Q: The target is a death-on-curing family toxin from a Serratia type II toxin-antitoxin system.

Target sequence: MIFLTAEDIAEFNAEIVPHGRQDGSKVEAVANRVLNAYHYENVTDVYRLAALYLIAISHGHIFLDGNKRTAFQSMALFLGINGIALREDAELG

Starting minibinder: MSKKKKKKIEKEVDEYLEEFREILEERKKSLKEKDKKKWEEIMKNLLEAIKEVLFEFLLEEFEED

Here is the predicted structure of the unmutated complex.
Amino acid sequence: MIFLTAEDIAEFNAEIVPHGRQDGSKVEAVANRVLNAYHYENVTDVYRLAALYLIAISHGHIFLDGNKRTAFQSMALFLGINGIALREDAELG
Amino acid sequence: MSKKKKKKIEKEVDEYLEEFREILEERKKSLKEKDKKKWEEIMKNLLEAIKEVLFEFLLEEFEED
Repeated sequence: MIFLTAEDIAEFNAEIVPHGRQDGSKVEAVANRVLNAYHYENVTDVYRLAALYLIAISHGHIFLDGNKRTAFQSMALFLGINGIALREDAELG
Repeated sequence: MSKKKKKKIEKEVDEYLEEFREILEERKKSLKEKDKKKWEEIMKNLLEAIKEVLFEFLLEEFEED
């Protein structure tokens, strides 16, 4: 299972809101929350872990702006690096 | 937890899921027909997980209030 870093999440938001301020400790807390769910709470379902990224970011007031879009992109990347594509790629033969 | 609070949380979860489903459905429109079944399976699993996680998140939030 491959997890996002706080940097991965923050870079999505920076691309969406180029002049927005970011609280690195809040972003780090999101990354750690998912790791803790996996390692200590036995949450091993990739969809549930992806949903943790989405909800923690979109409802956790992590950024001043762009939380919903950042949350979606972070969740989509997590699924993708773990073999579940939310993108059209199966026909690129 | 009261049934009234549970029902309020469930309504909020359902509203979020409908909004998110619309985003996923728009993404689906750009896919080729044969990829749509795989996408629907992914959507189903993801929406169920989102429902469970959001319910727990909101339940925890009410407990603190």

A: All structures and binding changes discussed here are computational predictions, not experimental observations.

Q: What does K5D do to the starting design?

A: Binder K5, in helix 1, has no lasting contact with the target. Predicted binding is about the same, so the starting design remains the running best. Aspartate makes no steady contact either, which probably explains why reversing the charge matters so little.

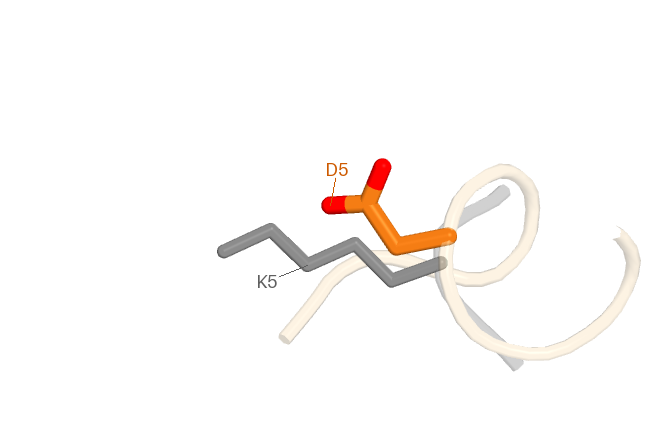
K5D has no target residue near enough to draw; in close-ups, the old side chain is gray, the new one orange and target residues blue. These views use one predicted model apiece and draw its polar contacts as dashes; the text follows the consensus of the predictions, so the two can differ.

Q: What about Y16I?

A: This helix 1 tyrosine rests against target L54, I55 and H59. The calculation has no clear preference, and tyrosine stays. Isoleucine keeps only H59, while binder F20 shifts from target F72 and M75 to I55, and binder L24 picks up F72. That repacking may compensate for the missing ring.

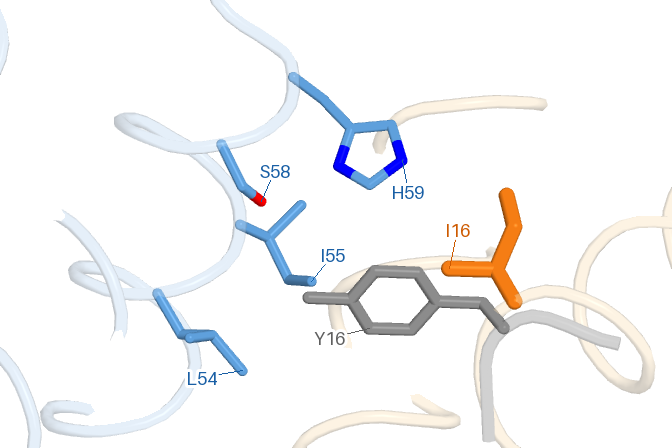
Y16I with target L54, I55, S58 and H59.

Q: And I23V, farther along that helix?

A: Binder I23 only grazes target F72. The variant performs about equally in silico and is not kept. Valine sits more snugly against F72, apparently without adding much.

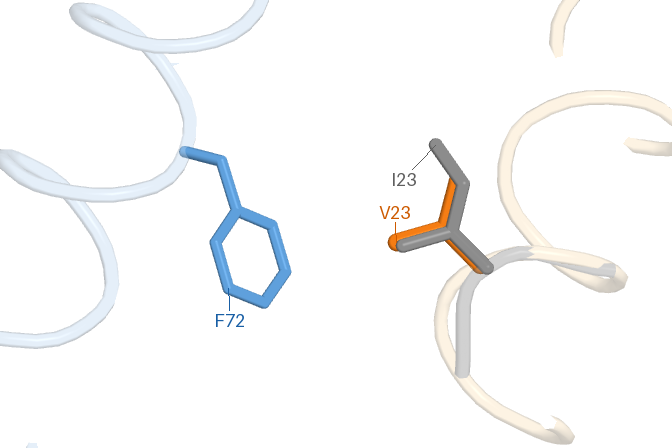
I23V beside target F72.

Q: How does A49L fare?

A: Binder A49, in helix 2, lies against target Y47. The mutation is disfavored by the calculation, so alanine stays. Leucine touches target Y47 and R48, and binder L24, I42 and F57 gain contacts with target F72, L86 and A56, respectively. These gains don't explain the result, and show that extra contact need not help.

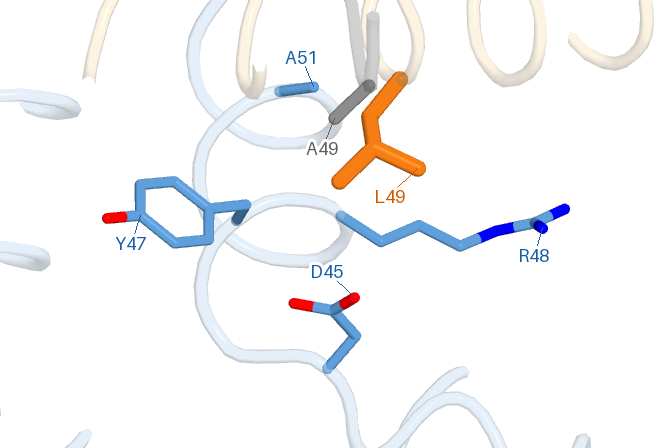
A49L with target D45, Y47, R48 and A51.

Q: What happens with E60S?

A: Binder E60, late in helix 2, just brushes target R33. Predicted binding is essentially unchanged, and glutamate remains. Serine has no stable partner, suggesting that the marginal contact contributes little in this design.

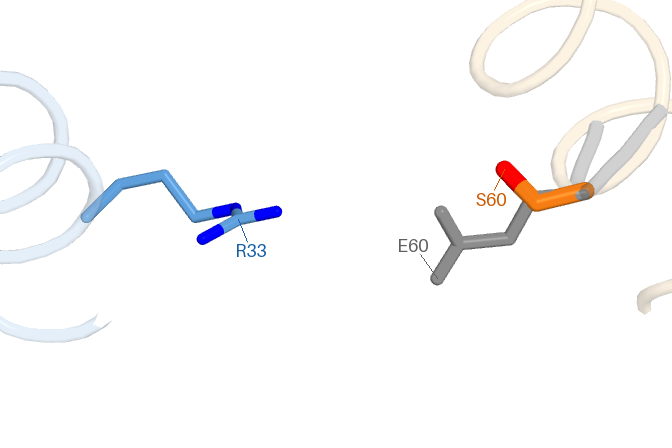
E60S near target R33.

Q: Suppose E19Y, F20L and F57Y come together?

A: In helix 1, binder E19 forms a salt bridge with target K68, and binder F20 meets target L54, F72 and M75. Binder F57, in helix 2, lies on target I55 and H59. The variant comes out about level with the running best, and none of it is retained.

Y19 trades the salt bridge for packing against K68. L20 keeps only target L54, while binder L24 takes up F72. Y57 preserves the old contacts and adds a hydrogen bond to the H59 backbone. Gains and losses may cancel, but the individual effects can't be separated.

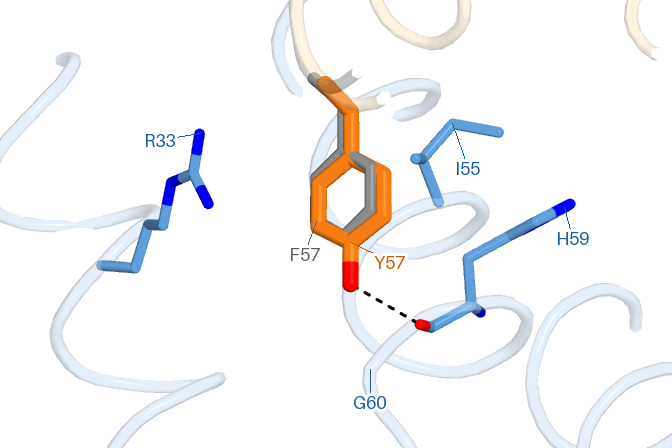
F57Y with target R33, I55, H59 and G60.

Q: What about F20W on its own?

A: Binder F20 occupies the hydrophobic patch of target L54, F72 and M75. The variant outperforms the starting design in silico and becomes the running best. Tryptophan keeps L54 and F72 and reaches K68 in place of M75. Its larger ring plausibly covers more of this surface, including the nonpolar stem of the lysine.

Elsewhere, binder Y16 exchanges packing against target H59 for a hydrogen bond to the backbone of target L54. Binder E19 and A49 gain packing against target K68 and R48, respectively, while binder L46 loses target L79.

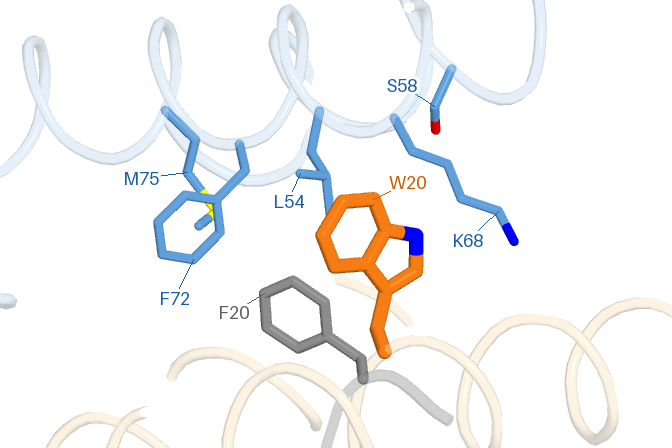
F20W with target L54, S58, K68, F72 and M75.

Q: With W20 in place, what does E56K do?

A: Binder E56, in helix 2, makes a salt bridge with target R48. The mutation is neither favored nor disfavored, so E56 stays. Lysine pairs with target E41 instead, and one salt bridge seems to substitute for the other.

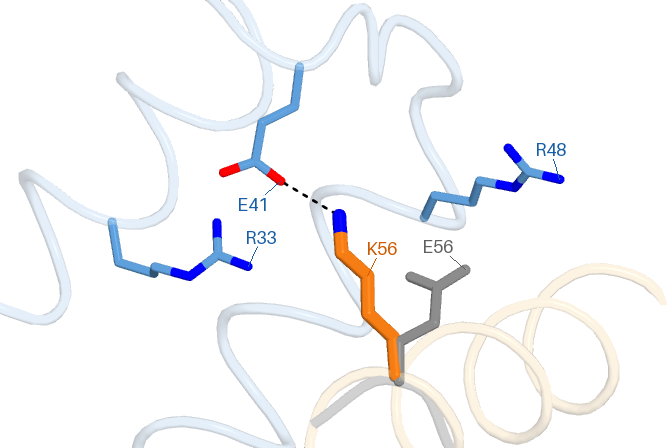
E56K with target R33, E41 and R48.

Q: And K28M?

A: Binder K28, in helix 1, has no consistent target partner. Predicted binding is stronger, and K28M joins F20W in the running best. Methionine reaches L86 in a target loop, which likely suits a nonpolar side chain better than a charged one. Binder L31 also meets L86, as binder W39 leaves it.

Farther off, binder W20 gains target S58, binder E19 loses its packing against target K68, and binder Y16 returns to target H59, giving up the hydrogen bond to target L54.

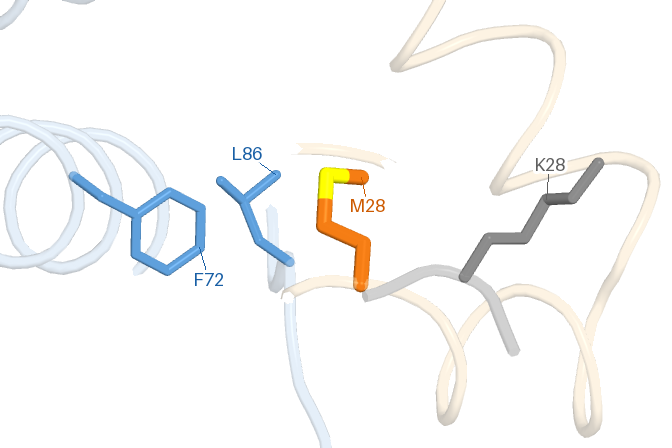
K28M with target F72 and L86, the old binder overlaid on the new pose.

Q: What does S30G change?

A: Binder S30, in helix 1, skims target R87 and E88. The calculation sees little difference, and serine is retained. Glycine has only a glancing contact with E88, so this position appears peripheral.

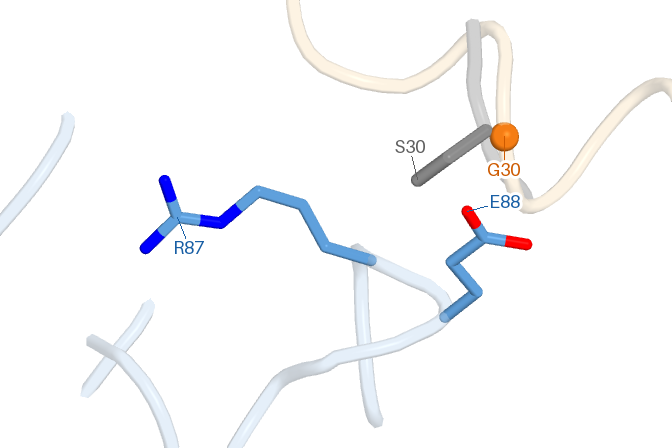
S30G near target R87 and E88.

Q: How about I42V, I50E and L54Q together?

A: All are in helix 2. Binder I42 contacts target I84 and L86, binder I50 sits against target A51, L54 and I55, and binder L54 meets target I55. The combination is predicted to destabilize the complex and is dropped.

V42 only grazes target Y47, I84 and L86, while E50 and Q54 touch just I55, although binder L46 regains target L79. Shortening one hydrophobic side chain and placing polar groups against a nonpolar surface are both plausible costs, but no single mutation can be blamed.

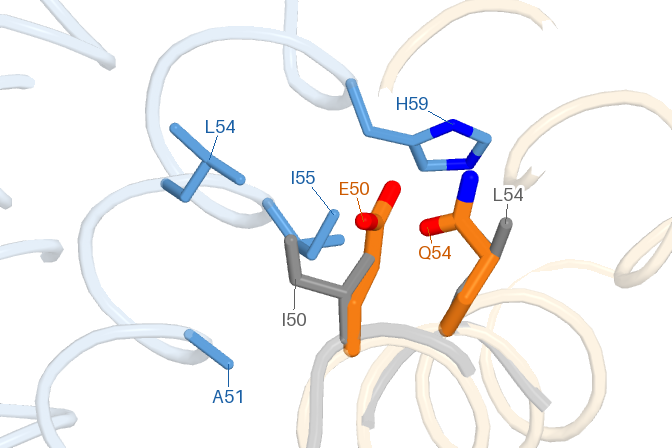
Binder I50E and L54Q with target A51, L54, I55 and H59.

Q: What does the charge reversal R27E do?

A: Binder R27, in helix 1, leans on target F72 and lies near target R87, another positive charge. Predicted binding hardly moves, so arginine stays. Glutamate keeps F72 and forms a salt bridge with R87. That pairing may only just repay the cost of taking the charges out of water.

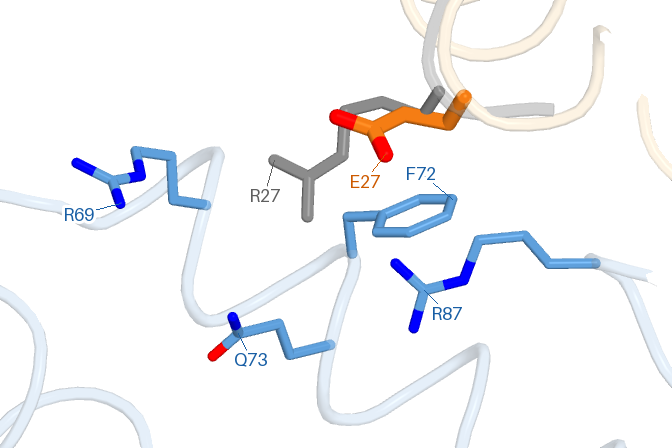
R27E with target R69, F72, Q73 and R87.

Q: And A49M?

A: Binder A49 rests on target Y47. The variant roughly matches the running best in silico and is not adopted. Methionine reaches target Y47 and R48, just as leucine does. Its flexible, unbranched chain may be easier to accommodate, though the surrounding binder also differs between those variants.

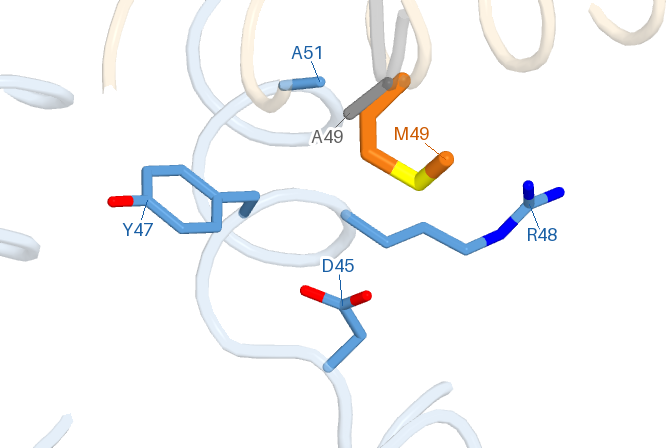
A49M with target D45, Y47, R48 and A51.

Q: What happens with Y16V?

A: Binder Y16 now lies against target H59 and hydrogen-bonds to target S58 and the H59 backbone. The predicted effect is neutral, and the running best stands. Valine loses those bonds and scarcely reaches H59, suggesting that the tyrosine's polar contacts bring little net benefit.

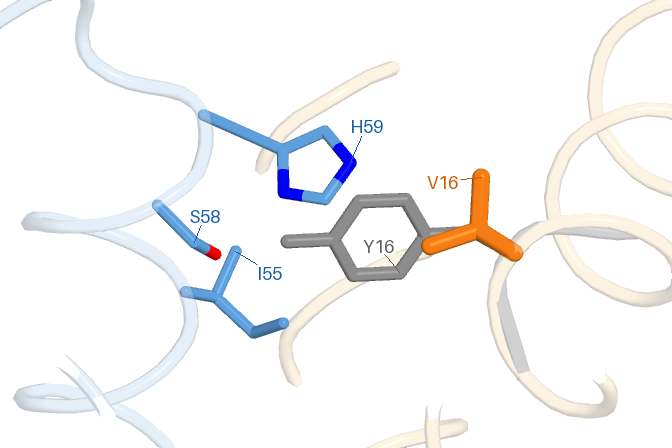
Y16V with target I55, S58 and H59.

Q: And Y16F?

A: This replaces the same tyrosine, with its links to target S58 and H59. The mutation is favored by the calculation and enters the running best. Phenylalanine settles against target L54 and I55, while binder L54 gains target H59 and binder I50 loses target I55. Without the hydroxyl, the ring may fit the hydrophobic surface better. Neither isoleucine nor valine engages that surface from here, consistent with their neutral outcomes.

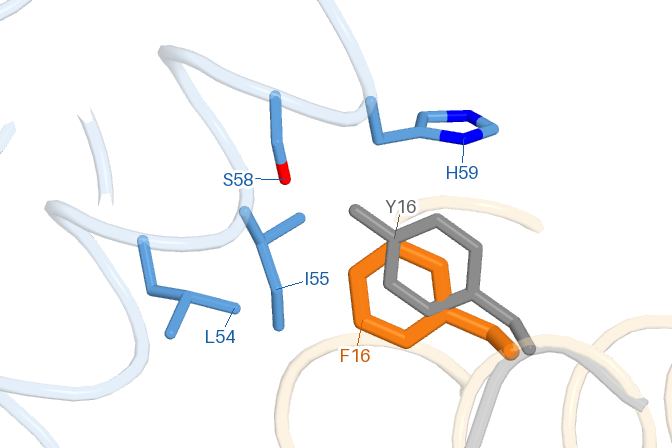
Y16F with target L54, I55, S58 and H59.

Q: What about combining E22K, A49M and D65N?

A: Binder E22, in helix 1, and D65, at the chain's end, have no steady target contacts. Binder A49 here touches target Y47 and R48. The combination is predicted to stabilize the complex, and all three mutations pass into the running best.

K22 and N65 remain without partners, and M49 has the same ones as alanine. Binder L46 gains target L79, binder F57 gains target R33, and binder V53 loses target A51. The contacts offer no clear explanation, and since A49M alone is neutral in an earlier design, the credit belongs to the set.

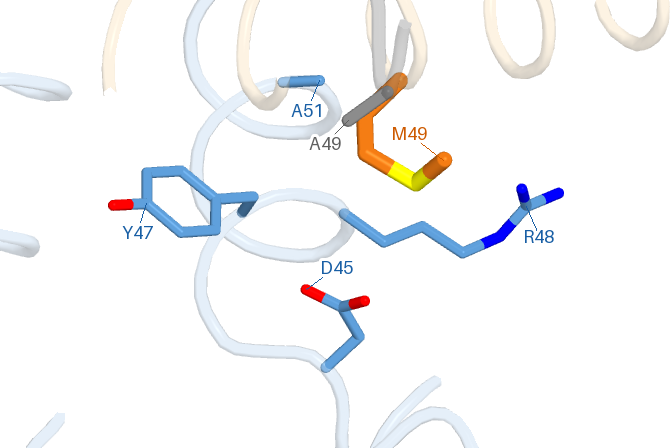
A49M, from the combined variant, with target D45, Y47, R48 and A51.

Q: How does L31V fare?

A: Binder L31, late in helix 1, presses against target L86. Predicted binding is far weaker, so leucine stays. Valine makes no lasting contact, and binder M28 also loses L86, which binder W39 now touches. Binder R27 is no longer near target R87, but binder D35 comes close to the similarly charged target E88. The shorter, beta-branched side chain probably cannot reach the loop, unsettling the packing around it.

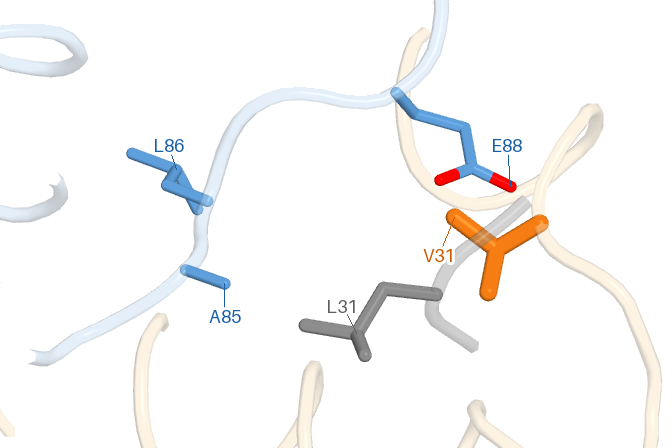
L31V with target A85, L86 and E88.

Q: What does R27E do in the current design?

A: Binder R27 still lies on target F72, close to the positive target R87. Again the calculation is indifferent, and arginine remains. Glutamate holds F72 and forms a salt bridge with R87 as before, so the sign of this charge seems unimportant.

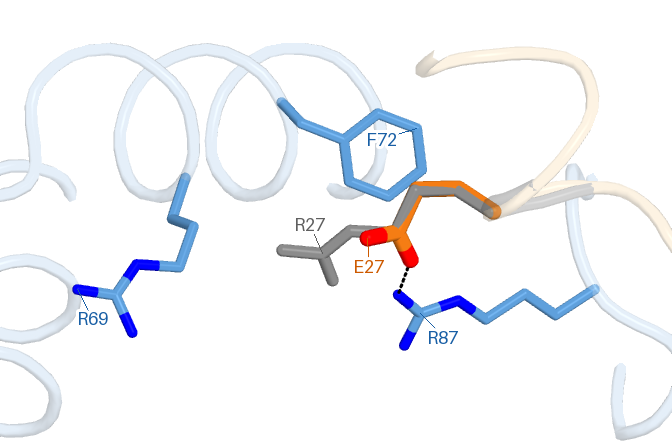
R27E with target R69, F72 and R87.

Q: Which design is best overall?

A: The one carrying Y16F, F20W, E22K, K28M, A49M and D65N. Its predicted binding is far stronger than that of the starting design, and its interface is modelled with confidence.

Final sequence: MSKKKKKKIEKEVDEFLEEWRKILEERMKSLKEKDKKKWEEIMKNLLEMIKEVLFEFLLEEFEEN

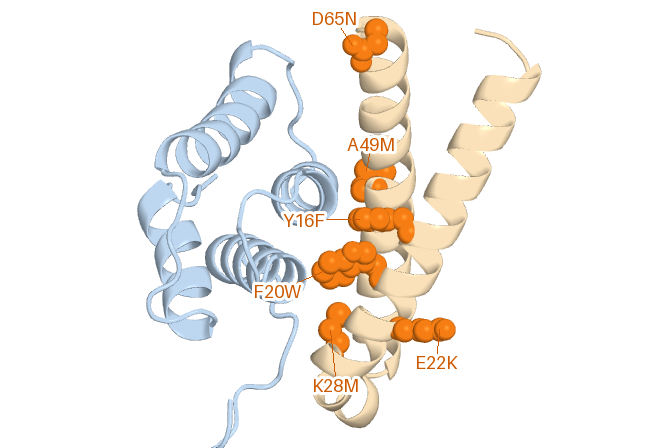
The final complex, with the target pale blue, the binder pale orange and side chains that differ from the start as orange spheres.

Q: So what does this target want from a binder?

A: The predictions favor hydrophobic packing along both binder helices. In helix 1, they favor phenylalanine at 16 against target L54 and I55, and tryptophan at 20 against target L54, K68, A71 and F72. Positions 28 and 31 do best with nonpolar side chains long enough to reach target L86, here methionine and leucine.

In helix 2, they favor keeping binder I42, I50 and L54 as a hydrophobic group. Binder L46, M49, V53 and F57 complete that face, though their separate contributions are unresolved. Around it, binder E19 pairs with target K68, binder E52 and E56 with target R48, and binder E60 with target R33. Charge reversals at binder 27 and 56 make little predicted difference, so an extra salt bridge is no assurance of improvement.

The calculations argue against leucine at 49, against shortening 42 while making 50 and 54 polar, and most strongly against trimming binder L31 to valine.